# Shaping a nanobody against a gamma-butyrobetaine hydroxylase-like domain

The nanobody covered a largely hydrophobic surface, where aromatic rings and prolines lay beside exposed backbone and an arginine. This surface belonged to a gamma-butyrobetaine hydroxylase-like N-terminal domain-containing protein from Burkholderiaceae.

Target sequence: MNVPERIDLDSRAHTLTLHWPGARLQCISHAALRGACPCAGCRRIRLAAGLVQAPEDVAVVDIHSMAYGVQLIFSDGHAQGIYPWPFLEALGTVAA

Starting nanobody: EVQLVESGGGLVQAGGSLRLSCVASGITIENHPLAWYRQPPGNERDWVATIYLTATYYADSVKGRFTVSRDNAKNTLYLQMNSLEPEDTATYYCWDHFEEIWGQGTLVTVSS

Here is the predicted structure of the unmutated complex.
């Protein structure tokens, strides 16, 4: 299935750019990624009708890739989220 | 309570086939990333396959031999294992990535 050919981490713009096959670009802000974190804790917050709080200046500080997705490590110390490739693709482009 | 229960393991000769099942309760698994892992005797747990929505992913060691699938009406994850080799001997676990829970495992033994 679709796996990005390249991922660019922009620490100044606080964006993650995914380069999908077929020259498709997807750009997602680090705050949007943090707010969409799919870990069990963050999912429980959303299921309880809450919002996952993303600090305004949150940044992705490291990326650990695997066959079906990536783990994102955030500047607020949150590292529990593993983002499957279809999950990322479905987020669309989320600018600031 | 969310539970995953694997079944379908057993003893099979090399070249044979097995189908494993993982029945979920307490959740609807249709929109969850689900995976199979295996733990060979005396070794660490290794990723085997993942299904999420319509996408499937496989470890190189099982590509072309194993197929992961999901039956949403039965809330069940399957692993079809063909052309089994002795190196496939392991306890197989299902994993729900969103709930972060494991099943208890089912033992597969492949004899030569």
């Amino acid at each position: 299935m679709n796996v990005p050919e390249r991922i660019d981490l922009d620490s100044r713009a606080h964006t993650l750019t995914l380069h999908w096959p077929g020259a498709r670009l997807q750009c997602i802000s680090h705050a949007a990624l943090r707010g969409a974190c799919p870990c069990a804790g963050c999912r429980r917050i959303r299921l309880a009708a809450g919002l996952v709080q993303a600090p305004e200046d949150v940044a992705v500080v490291d990326i650990h890739s695997m066959a079906y997705g990536v783990q994102l490590i955030f500047s607020d110390g949150h590292a529990q989220g593993i983002y499957p490739w279809p999950f990322l693709e479905a987020l669309g482009t989320v600018a600031a | 309570e969310v539970q995953l229960v694997e079944s379908g393991g057993g003893l099979v000769q090399a070249g044979g086939s097995l189908r494993l099942s993982c029945v979920a309760s307490g959740i609807t698994i249709e929109n969850h990333p689900l995976a199979w892992y295996r733990q060979p005797p005396g070794n660490e747990r290794d990723w085997v396959a993942t299904i999420y929505l319509t996408a499937t992913y496989y470890a190189d060691s099982v590509k072309g031999r194993f197929t992961v699938s999901r039956d949403n009406a039965k809330n069940t994850l399957y692993l079809q294992m063909n052309s089994l080799e002795p190196e496939d001997t392991a306890t197989y676990y299902c994993w729900d990535h969103f709930e972060e829970i494991w099943g208890q495992g089912t033992l597969v033994t492949v004899s030569s």

All structures, and every verdict on whether binding rose, fell or held, were computed rather than measured. Residues were numbered sequentially along each chain, not by an antibody scheme.

## CDR1 and the surface around target Pro84

The first step changed binder proline 33 to leucine, and the nanobody was predicted to bind far more tightly. Proline had touched only target Pro84, whereas leucine also reached Tyr68 and Ile82, suggesting that it filled this hydrophobic patch better.

The binder's CDR3 adjusted too. His97 traded its contact and hydrogen bond with target Ile82 for both with Tyr68, while binder Phe98 left target Phe87 and gained a backbone-to-backbone hydrogen bond with Ala40. This design became the current lead.

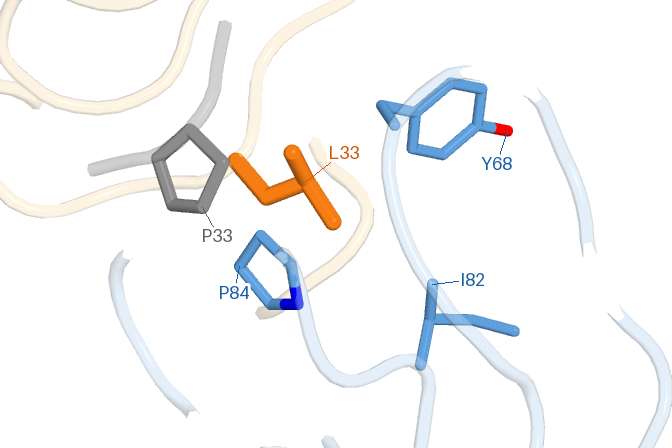
Proline 33 to leucine beside target Tyr68, Ile82 and Pro84, with the old side chain gray, the new one orange and the target's residues blue. Each close-up shows one of several predicted models, with close polar atoms joined by dashes; a bond that most other predictions lack is treated as absent in the text.

Here is what changing leucine 33 to arginine did: it sharply lowered predicted affinity. No reliable pose emerged, but placing a charge against target Tyr68, Ile82 and Pro84 was plausibly costly.

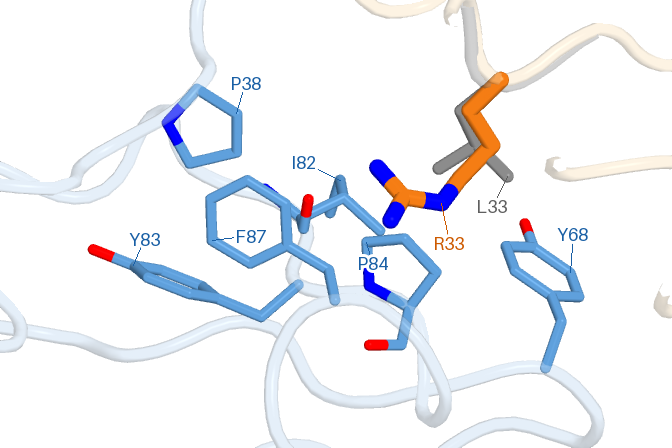
Leucine 33 to arginine, overlaid on the earlier pose near target Tyr68, Ile82 and Pro84.

## CDR3 beside target Ala40

Had glutamate 100 to tyrosine been adopted, the target would have been held far more weakly, by prediction. Glutamate had rested against target Ala40 and hydrogen-bonded to its backbone. The variant's placement was uncertain, though a bulky ring may have been unable to reproduce that bond.

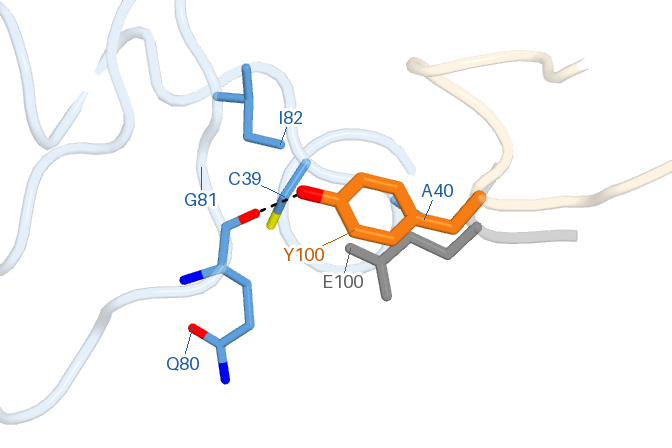
Glutamate 100 to tyrosine, with target Cys39, Ala40 and Gln80.

The phenylalanine 98 to leucine variant showed a large loss of predicted affinity. The ring had lain against target Pro38, Arg43 and Pro84, and without it the complex could not be modelled with confidence. Leucine, although hydrophobic, perhaps lacked the broad face needed to span them.

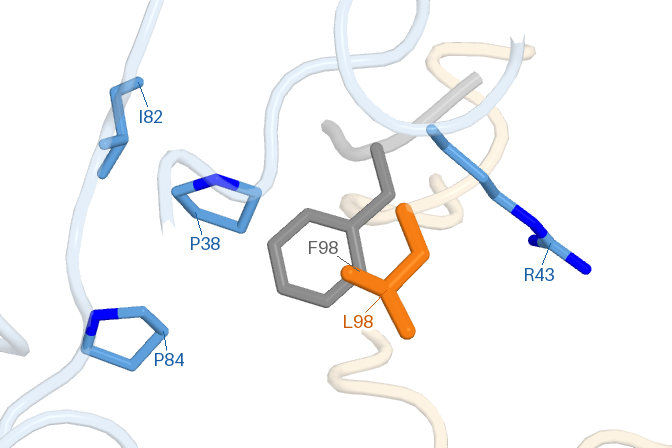
Phenylalanine 98 to leucine, with target Pro38, Arg43 and Pro84.

## CDR2 and the target's prolines

The next replacement, tyrosine 52 to histidine, greatly weakened computed affinity. Tyrosine had nestled against target Pro84, Pro86 and Phe87, a natural setting for an aromatic ring. Histidine gave no dependable pose, possibly because its ring was smaller and more polar.

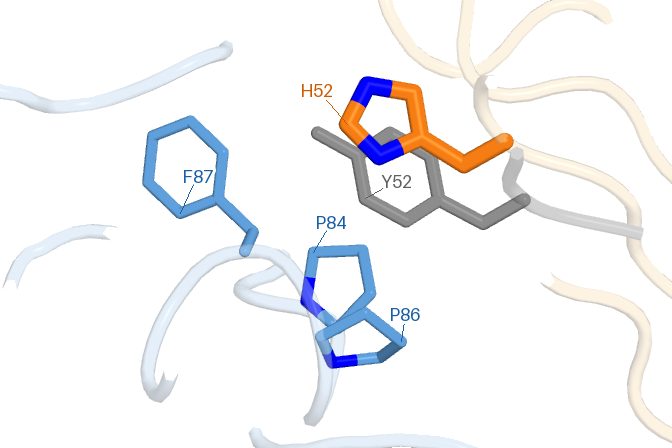
Tyrosine 52 to histidine, with target Pro84, Pro86 and Phe87.

Carrying tyrosine 52 to aspartate, the nanobody was expected to be a far weaker binder than the current lead. Its position was unresolved, but a short, charged side chain seemed a poor partner for those nonpolar rings.

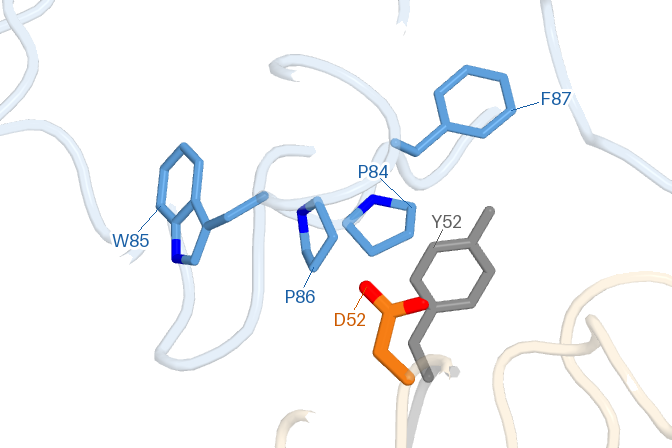
Tyrosine 52 to aspartate, overlaid on the earlier pose near target Pro84, Pro86 and Phe87.

## The flanks at target Ala40 and Trp85

As for glutamate 100 to leucine, the nanobody was predicted to bind far more loosely. Leucine touched target Gln80 and gave up Ala40, including the hydrogen bond. Binder Tyr37 gained a hydrogen bond to target Tyr68, and binder His97 met target Ile82, but these additions apparently could not compensate.

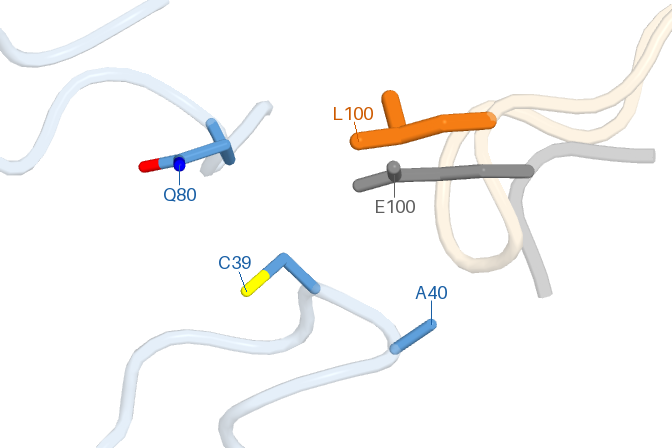
Glutamate 100 to leucine, with target Cys39, Ala40 and Gln80.

Changing tyrosine 57 to serine lowered modelled affinity steeply. This CDR2 tyrosine had spanned target Ala67, Tyr68 and Trp85, whereas serine touched only Pro86, and the nanobody shifted. Binder Leu33 and Phe98 picked up target Phe87, but Leu33 lost target Tyr68 and Ile82, and binder Thr50 also lost Tyr68. The ring may therefore have helped orient the whole binder.

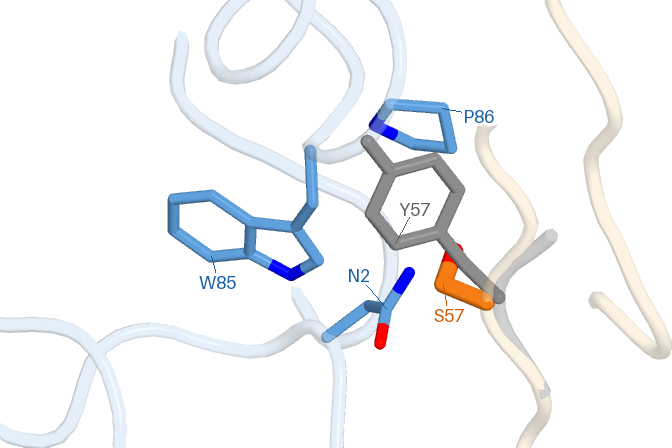
Tyrosine 57 to serine near target Asn2, Trp85 and Pro86, with the old binder overlaid on the new pose.

## Across the three binding loops

With tyrosine 52 to alanine in place, the predicted hold on the target was far weaker. No convincing arrangement was found, and a methyl group presumably could not cover target Pro84, Pro86 and Phe87.

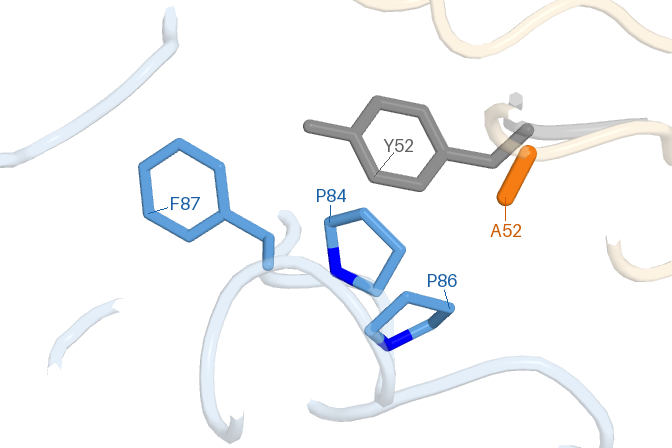
Tyrosine 52 to alanine, overlaid on the earlier pose near target Pro84, Pro86 and Phe87.

The step from glutamate 100 to valine brought a large predicted loss of affinity. The binding geometry remained doubtful, but valine's side chain, like leucine's, had no way to hydrogen-bond to the backbone of target Ala40.

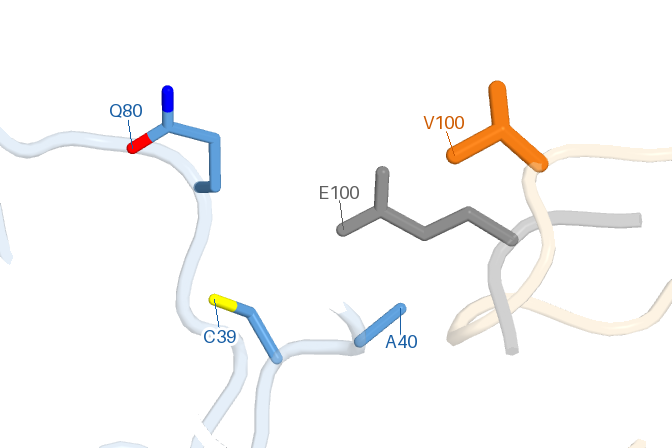
Glutamate 100 to valine, with target Cys39, Ala40 and Gln80.

In CDR1, leucine 33 to tyrosine severely weakened computed affinity. The variant could not be placed reliably. Tyrosine may have been too large for the space leucine occupied among target Tyr68, Ile82 and Pro84.

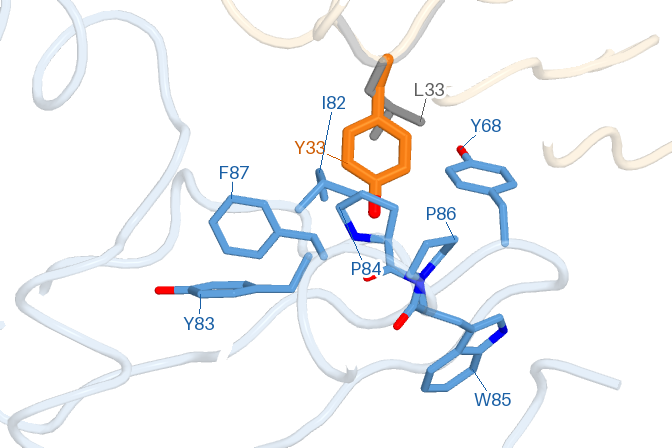
Leucine 33 to tyrosine, overlaid on the earlier pose near target Tyr68, Ile82 and Pro84.

Bearing tyrosine 57 to isoleucine, the design was predicted to be a much weaker binder than the current lead. It yielded no trustworthy pose. Together with serine, this suggested that target Ala67, Tyr68 and Trp85 called for a broad ring, with neither a hydroxyl nor hydrophobicity enough alone.

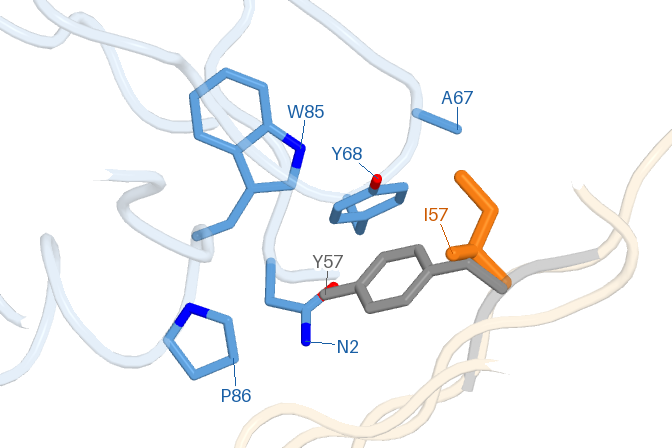
Tyrosine 57 to isoleucine, overlaid on the earlier pose near target Ala67, Tyr68 and Trp85.

In the case of tyrosine 52 to arginine, modelled binding was far looser. The pose was again uncertain. Arginine offered length, but its charge and flexibility probably suited target Pro84, Pro86 and Phe87 poorly.

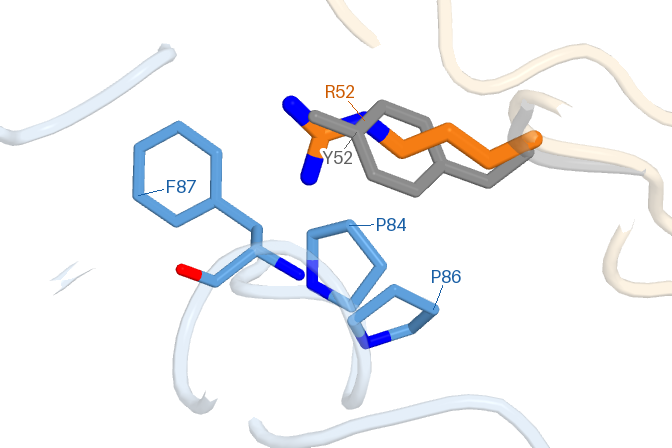
Tyrosine 52 to arginine, overlaid on the earlier pose near target Pro84, Pro86 and Phe87.

## Target Tyr68 and the stretch from Ile82 to Phe87

The effect of histidine 97 to phenylalanine was a steep fall in predicted affinity. Histidine had both touched and hydrogen-bonded to target Tyr68. With no credible pose to inspect, the extra bulk and lost polarity were only possible causes.

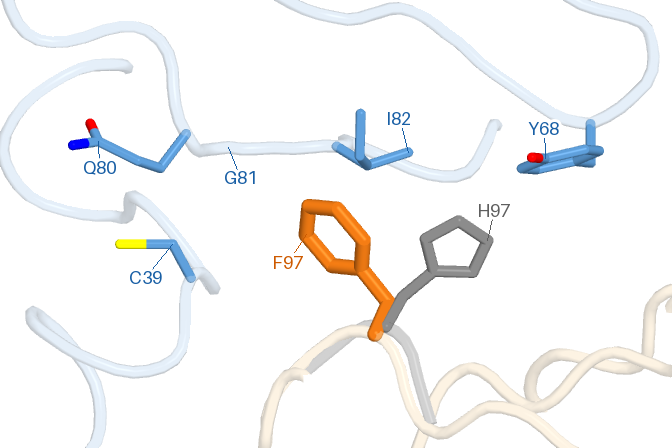
Histidine 97 to phenylalanine, overlaid on the earlier pose near target Tyr68, Gln80 and Ile82.

With histidine 97 changed to glutamate, the target was expected to be held more tightly. Glutamate gave up target Tyr68, hydrogen bond included, and leaned against Ile82. That bond was evidently dispensable, although the contacts did not explain the gain. This design, retaining binder Leu33, became the current lead.

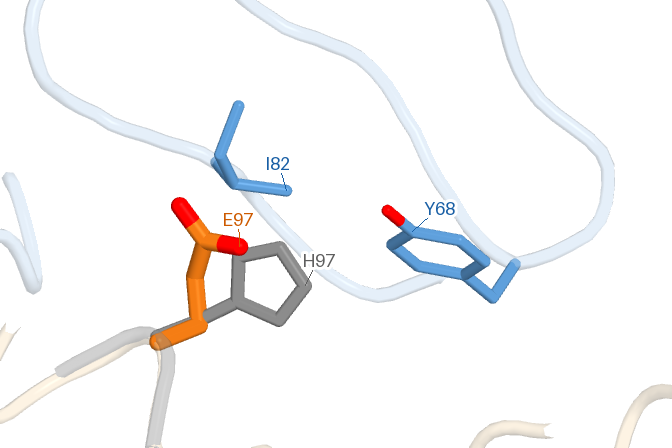
Histidine 97 to glutamate, with target Tyr68 and Ile82.

Made on that lead, the tyrosine 52 to methionine variant showed a large loss of predicted affinity. No clear binding mode emerged. A flexible hydrophobic chain apparently could not stand in for the ring against target Pro84, Pro86 and Phe87.

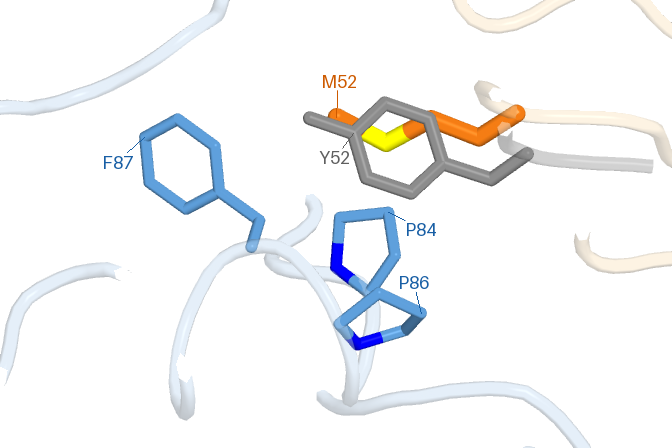
Tyrosine 52 to methionine, with target Pro84, Pro86 and Phe87.

## The whole interface

The best design combined proline 33 to leucine with histidine 97 to glutamate. It was predicted to bind far better than the starting nanobody, and its interface was modelled with confidence.

Final nanobody: EVQLVESGGGLVQAGGSLRLSCVASGITIENHLLAWYRQPPGNERDWVATIYLTATYYADSVKGRFTVSRDNAKNTLYLQMNSLEPEDTATYYCWDEFEEIWGQGTLVTVSS

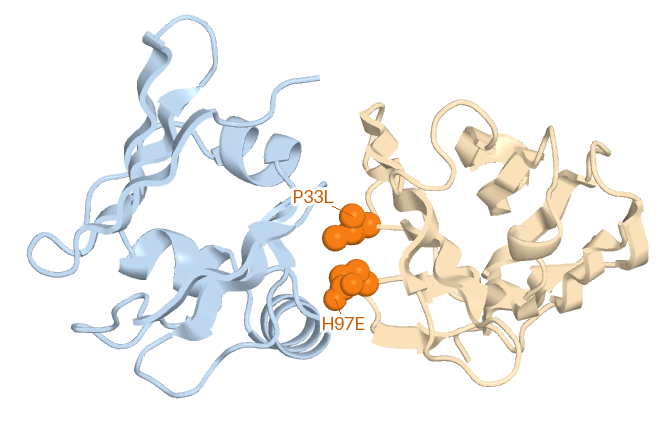
The final complex, with the target pale blue, the binder pale orange and the side chains that differ from the start as orange spheres.

The predictions favored a medium-sized aliphatic side chain at binder position 33, where leucine met target Tyr68, Ile82 and Pro84. Around it they favored large aromatic rings on the binder: Tyr52 against target Pro84, Pro86 and Phe87, Tyr57 against target Tyr68 and Trp85, and Phe98 against target Pro38, Arg43 and Pro84.

Glutamate was preferred at binder position 100, where it bonded to the backbone of target Ala40, and at position 97, for less obvious reasons. In the final model, target Arg43 also formed a hydrogen bond with binder His32 and a salt bridge with binder Glu99, though no step tested either position.

On the binder, the predictions argued against charge or a bulky ring at 33, phenylalanine at 97, hydrophobic replacements at 100, and giving up the large aromatic rings at 52, 57 or 98.